# Mutations in a minibinder designed against a bacterial Bro-N domain protein

An aspartate stands out on one helix of the target, a bacterial Bro-N domain-containing protein, placing a negative charge beside the hydrocarbon side chains of a leucine and an isoleucine. An 86-residue helical minibinder was modelled across this site. All structures and binding outcomes described here were computed, and none was measured.

Target sequence, possibly one domain of the protein: MNEIEIYKSPDNKIELQVNLENETVWLSQKQMAELFDKDSNTIGLHLKNIYSEQELIEKSTTEFFSVVQTEGKRKVTRNIKYFNLDAIISVGYRVNSKRGTQFRQWATQRLKDYPANFKTAA

Starting binder sequence: SLFMRLYYRLSTYATLVRVQYNEMKENKNYSEEKVKKAKEKYEEIKKLFEKIEKIDKKDNKENIEKAKEYTKKASILFDEVEELAQ

Predicted structure:
Amino acid sequence: MNEIEIYKSPDNKIELQVNLENETVWLSQKQMAELFDKDSNTIGLHLKNIYSEQELIEKSTTEFFSVVQTEGKRKVTRNIKYFNLDAIISVGYRVNSKRGTQFRQWATQRLKDYPANFKTAA
Amino acid sequence: SLFMRLYYRLSTYATLVRVQYNEMKENKNYSEEKVKKAKEKYEEIKKLFEKIEKIDKKDNKENIEKAKEYTKKASILFDEVEELAQ
């Protein structure tokens, strides 16, 4: 069940394919770097600090997803670590609060509309 | 799994309540009464998240029913905080 939504920033410079799996939103470290206009190593450092300071729990905010990538003429399946909304927002507050707030508002609206698609046993 | 979907839904509500409370706390246009009420709801949802964190992640009906209960309560708390912010 791979649900992909397109996020476009209000300044029209960022476009991301956002994974909406498991009733939340997911971005990779590379996608967060693009979202926040920072290099990936900077994002990685903030993530490391967030978890070492116990602001968030890594197990609670990460998942691995299998992604098919093309390397030359071959298709390779890789497990990529993705970070949920809580991690994305926490990184945003540290590096680019404007972009973080904009993304949060977009994600909030998508997730509020999700109750119609959520099926639980009666 | 259904448990993990409920778990992440509760996690999302808790995140959104936390952010809304922090924004209200920093905005002087909100009365102290409204900020206090939002704080109480944030504390309630934090407890719900702690409870679901302690549930054994093995799929069984008892754990799923608890997760449904906690997640439903979390959605109500989120709606209440959104209303306070109006």

Binder helix 1 made most of the starting contacts, running from the target's Asn22–Thr24 loop past the aspartate, Asp86, to Arg104. Helix 2 reached target Ser60, and helix 3 reached target Lys112. Each round made one mutation in the incumbent, the best design up to that point.

## Round 1. p.Tyr8Ser

The p.Tyr8Ser mutation was best thought of as neutral for predicted binding. On helix 1, the tyrosine had rested against target Asn22, Thr24, Trp26 and Glu63, hydrogen-bonding to the last. Serine gave these up and bonded to target Ser60 in a shifted pose. Binder Thr12 switched its hydrogen bond from target Thr24 to Asp86, and binder Leu16 met target Tyr93. The rearrangement may have offset the missing ring, but the starting design remained the incumbent.

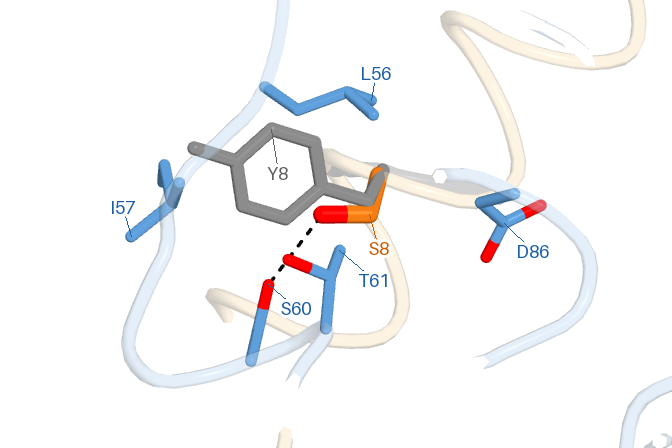
The p.Tyr8Ser site near target Ile57, Ser60 and Asp86, with the old binder laid onto the new pose, the old side chain gray, the new one orange and target residues blue. Each close-up shows one of several predicted models, with close polar atoms joined by dashes; a bond that most other predictions lack is treated as absent in the text.

## Round 2. p.Thr15Met

With p.Thr15Met included, the binder was predicted to underperform the incumbent. Thr15, on helix 1, had lain against target Asp86 and hydrogen-bonded to it. The variant could not be placed reliably on the target. Methionine is longer and has no hydroxyl, so it probably matched neither the space nor the carboxylate. Threonine was retained.

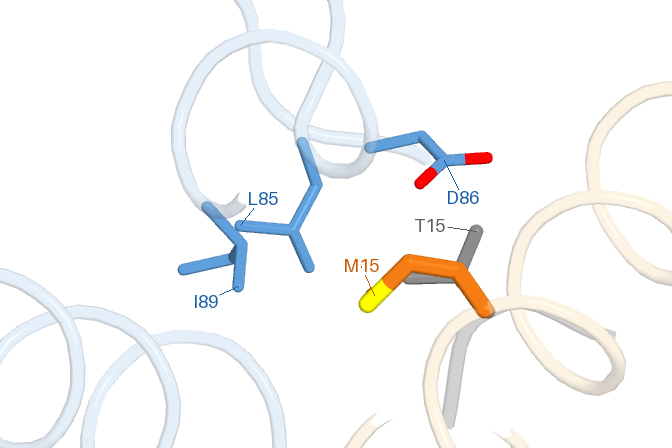
The p.Thr15Met site with target Leu85, Asp86 and Ile89.

## Round 3. p.Arg5Tyr

Introducing p.Arg5Tyr lowered predicted binding. Near the start of helix 1, the arginine had leaned on target Asn22 and formed a salt bridge with target Glu23. No dependable pose emerged with tyrosine, whose uncharged ring presumably made a poorer partner for this acidic loop. The mutation was dropped.

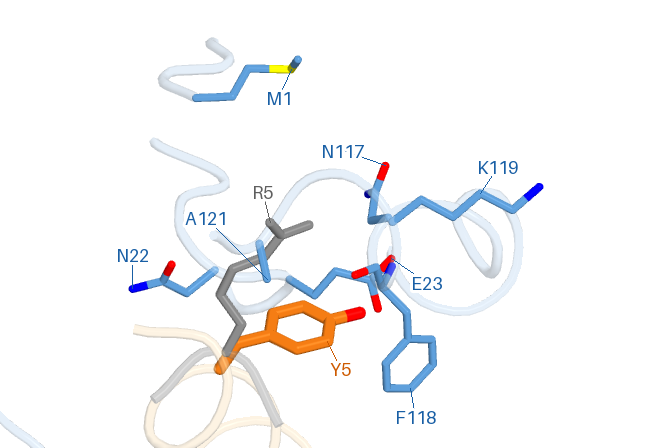
The p.Arg5Tyr site with target residues including Asn22, Glu23 and Phe118.

## Round 4. p.Val19Phe

Given p.Val19Phe, the model expected essentially unaltered binding. The helix 1 valine had contacted target Ile89 and Arg104. Phenylalanine kept both and extended to target Tyr93, which also gained a hydrogen bond from binder Glu23. There appeared to be room for a larger hydrophobic group, but filling it brought no clear advantage, and valine stayed.

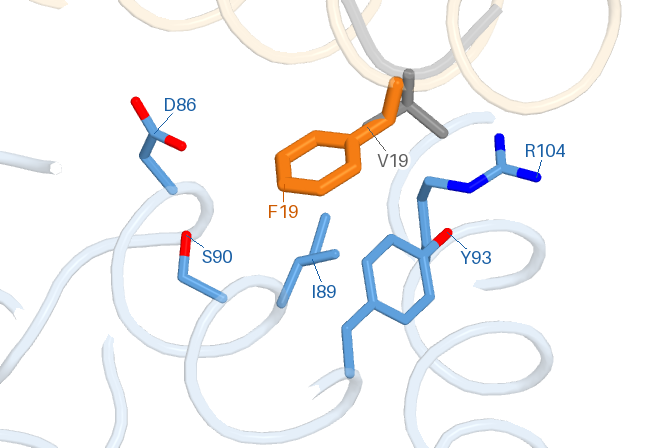
The p.Val19Phe site with target residues including Ile89, Tyr93 and Arg104.

## Round 5. p.Tyr8Leu

Evaluating p.Tyr8Leu suggested poorer binding to the target. The tyrosine's fit against target Asn22, Thr24, Trp26 and Glu63 gave way to an uncertain pose. Since the much smaller serine had been tolerated, lost bulk alone was an unlikely cause. Tyrosine and serine each found a hydrogen-bond partner, which a leucine side chain cannot do. Tyr8 was kept.

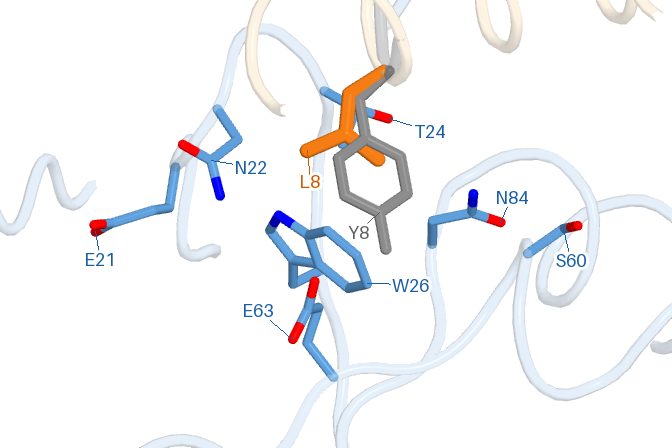
The p.Tyr8Leu variant laid onto the earlier design's pose, near target Asn22, Thr24, Trp26 and Glu63.

## Round 6. p.Ala14Lys

The p.Ala14Lys mutation amounted to an upgrade in predicted binding. Alanine had made no stable contact from helix 1, whereas the long, positive lysine formed a salt bridge with target Asp86. The pose shifted, bringing binder Thr12 into a hydrogen bond with the backbone of target Glu23, Tyr13 against target Phe118, and Thr15 against target Leu85.

Binder Tyr7 lost its hydrogen bond to target Ser60, while binder Arg5 and Arg9 lost packing against target Asn22 and Glu23, respectively. The new charge pair and the reseated helix apparently outweighed these losses, and the variant became the incumbent.

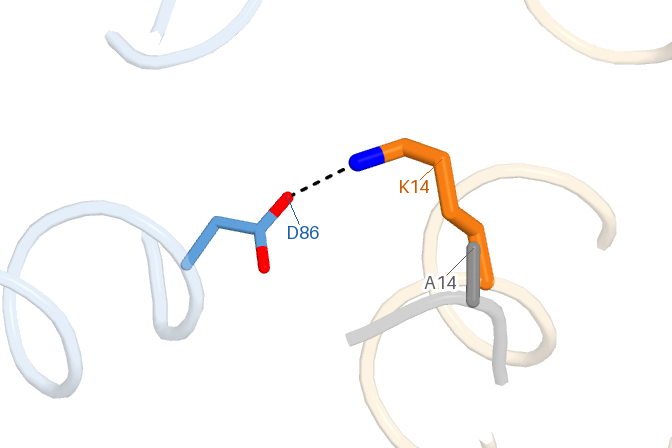
The p.Ala14Lys site with target Asp86.

## Round 7. p.Thr15Tyr

A binder carrying p.Thr15Tyr was expected to fall far short of the incumbent. Thr15 now sat against target Leu85 and Asp86, still hydrogen-bonded to the aspartate. Tyrosine yielded no trustworthy arrangement of the complex. It also has a hydroxyl, but at the far end of a rigid ring that was probably too large for this close approach. It was not adopted.

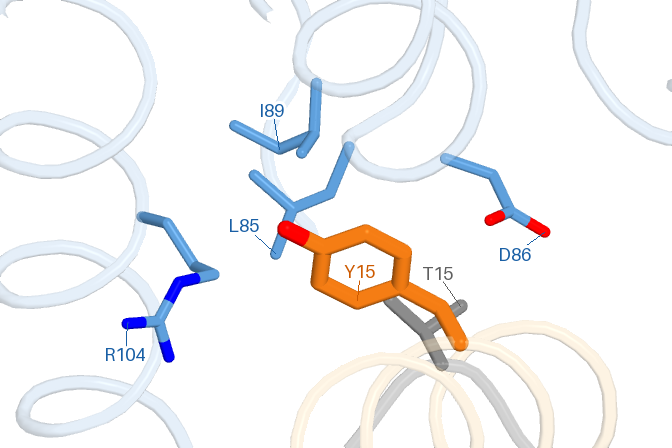
The p.Thr15Tyr site with target Leu85, Asp86, Ile89 and Arg104.

## Round 8. p.Glu43Lys

Introducing p.Glu43Lys left predicted binding intact. Neither side chain at this helix 2 position made a lasting contact with the target, which likely explained why even a charge reversal mattered so little. The incumbent stood.

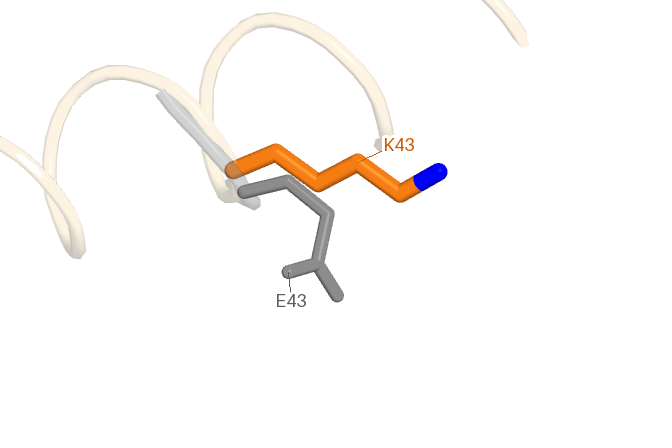
The p.Glu43Lys site, with no target residue close enough to be drawn.

## Round 9. p.Leu6Ile

For p.Leu6Ile, the model anticipated about the same binding. Neither isomer engaged the target consistently from this helix 1 position. The pose moved and binder Tyr13 parted from target Phe118, suggesting that this contact contributed little. Leucine remained.

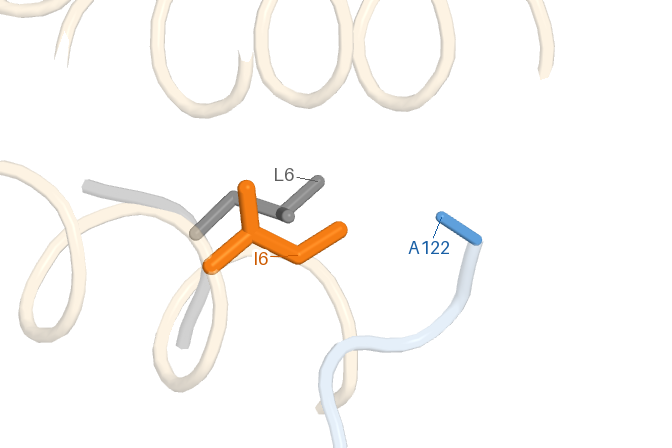
The p.Leu6Ile site with target Ala122.

## Round 10. p.Leu16Pro

Assessment of p.Leu16Pro pointed to much weaker predicted binding. Leucine had lain against target Thr108, and the proline variant had no well-defined pose. Proline lacks the amide hydrogen needed for helical hydrogen bonding, so besides removing a hydrophobic contact it probably distorted helix 1 in the middle of the interface. It was discarded.

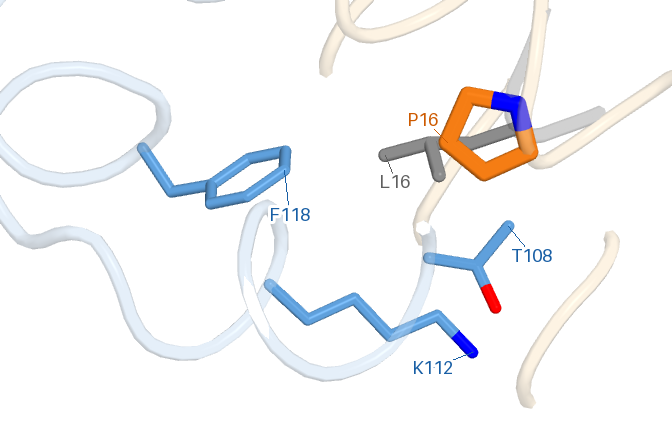
The p.Leu16Pro variant laid onto the earlier design's pose, near target Thr108, Lys112 and Phe118.

## Round 11. p.Lys68Met

The p.Lys68Met mutation represented a downgrade in predicted binding. The helix 3 lysine had only grazed Ala122, the target's last residue, and methionine held no regular contact. Elsewhere, binder Tyr8 gained packing against target Glu63. These small changes did not account for the decline, and lysine was retained.

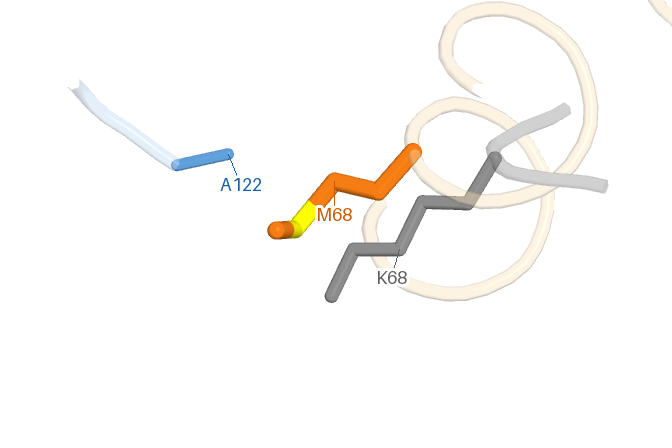
The p.Lys68Met site with target Ala122.

## Round 12. p.Thr15Arg

With p.Thr15Arg in place, the binder was predicted to trail the incumbent. Threonine's contacts with target Leu85 and Asp86 were replaced by a pose too uncertain to interpret. Arginine could in principle pair with the aspartate, as binder Lys14 did, but it was probably too long for a position lying directly against the target helix. Thr15 stayed.

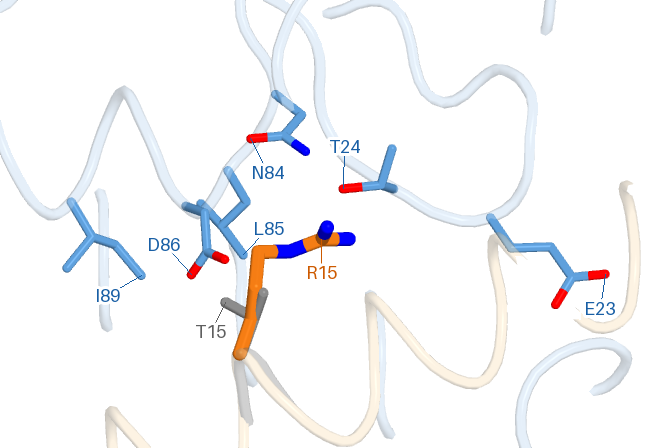
The p.Thr15Arg variant laid onto the earlier design's pose, near target Asn84, Leu85, Asp86 and Ile89.

## Round 13. p.Lys14Gly

Introducing p.Lys14Gly sharply lowered predicted binding. The salt bridge to target Asp86 was removed, and the binder could no longer be positioned with confidence. Alanine had supported a pose without that bridge, so glycine's tendency to destabilize helices may have added to the damage. Lys14 was kept.

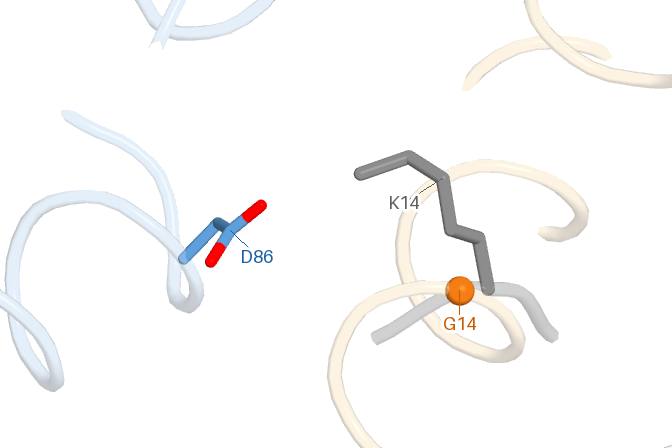
The p.Lys14Gly site with target Asp86.

## Round 14. p.Tyr7Phe

Given p.Tyr7Phe, the model expected greatly improved binding. Since round 6, this helix 1 tyrosine had merely brushed target Ser60, whereas phenylalanine settled against it. Binder Tyr8 also gained packing on target Glu63, and binder Thr15 on target Ile89. Removing a hydroxyl that no longer had its partner plausibly let the ring, and the helix with it, sit more snugly. This variant became the incumbent.

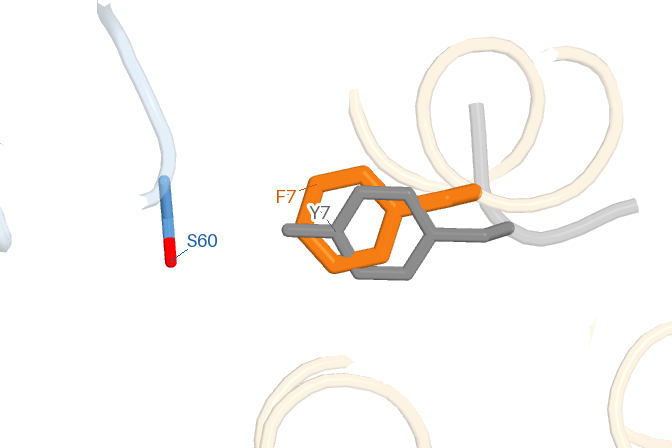
The p.Tyr7Phe site with target Ser60.

## Round 15. p.Phe78Arg

Evaluating p.Phe78Arg suggested better binding to the target. The helix 3 phenylalanine had rested on target Lys112. Arginine made no persistent contact, and the salt bridge from binder Glu82 to Lys112 also disappeared. The contacts did not explain the gain, although they implied that this attachment was dispensable. The mutation was carried forward in the new incumbent.

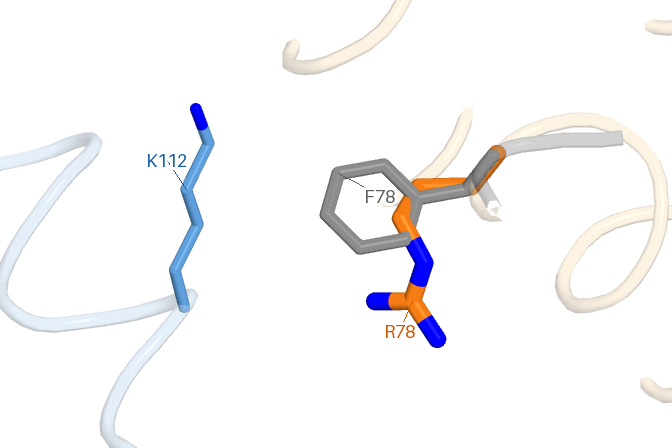
The p.Phe78Arg site with target Lys112.

## Round 16. p.Thr15Asn

The p.Thr15Asn mutation came out as a large downgrade in predicted binding. Threonine had by now nestled against target Leu85, Asp86 and Ile89 while keeping its hydrogen bond to Asp86. Asparagine, although fairly small and polar, gave no reliable pose. Together with the methionine, tyrosine and arginine results, this suggested a need for threonine's particular shape, with a hydroxyl and a methyl close to the backbone. Threonine was again retained.

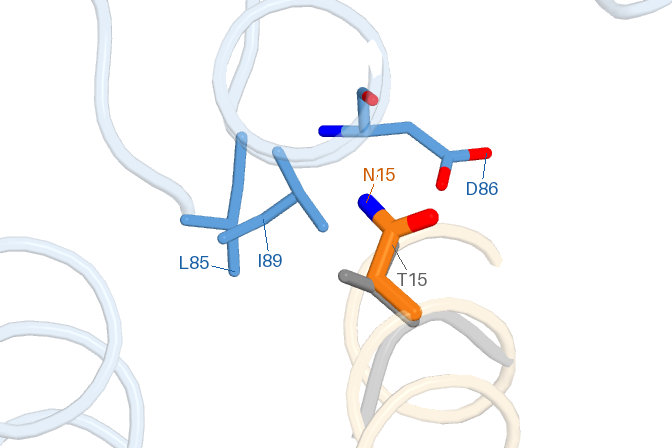
The p.Thr15Asn variant laid onto the earlier design's pose, near target Leu85, Asp86 and Ile89.

## Round 17. p.Glu53Leu

As long as it carried p.Glu53Leu, the binder was expected to perform far below the incumbent. The helix 2 glutamate had touched target Ser60 and hydrogen-bonded to it, whereas leucine only skimmed target Ile57 and Ser60. Along helix 1, binder Arg18 lost contact with target Ile89, Val19 with target Thr108, and Asn22 its hydrogen bond to target Tyr93. The glutamate therefore seemed to help steady the wider interface, and it was kept.

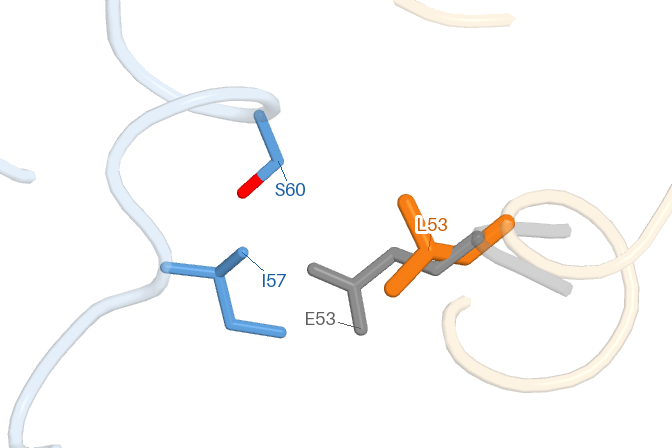
The p.Glu53Leu site with target Ile57 and Ser60.

## The resulting design

The best design overall came from round 15 and combined p.Ala14Lys, p.Tyr7Phe and p.Phe78Arg. Its interface was modelled with confidence, and its predicted binding was far better than that of the starting design.

Final binder sequence: SLFMRLFYRLSTYKTLVRVQYNEMKENKNYSEEKVKKAKEKYEEIKKLFEKIEKIDKKDNKENIEKAKEYTKKASILRDEVEELAQ

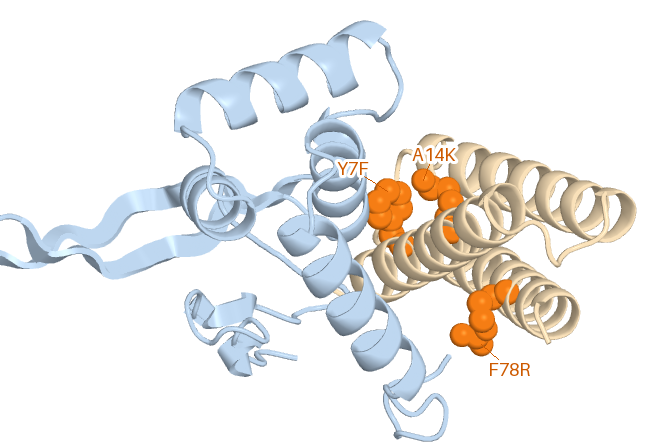
The whole final complex, with the target pale blue, the binder pale orange and side chains that differ from the start shown as orange spheres.

## What the predictions favored at this target

The predictions favored an unbroken helix 1 centred on target Asp86. Binder Lys14 and Arg18 supplied long, positive side chains for salt bridges to it, and the compact Thr15 hydrogen-bonded to it while fitting against target Leu85 and Ile89. Arg18, never mutated, also reached target Glu55 and Ser90. Further along, hydrophobic Leu16 and Val19 covered the target's Arg104–Thr108 surface, and position 19 tolerated an aromatic ring.

Target Ser60 was best served by a phenylalanine at binder position 7 and a hydrogen-bonding glutamate at 53, with binder Phe49 alongside. Position 8 favored a side chain able to hydrogen-bond. The loop around target Glu23 was met by binder Arg9 and Thr12, and arginine was preferred to tyrosine at position 5 in the starting pose. Contact between helix 3 and target Lys112 appeared unnecessary, and the changes at binder positions 6 and 43 made little difference.

The predictions argued against glycine or proline in the middle of helix 1, leucine in place of the hydrogen-bonding residues at 8 and 53, methionine at 68, and every replacement tried for Thr15.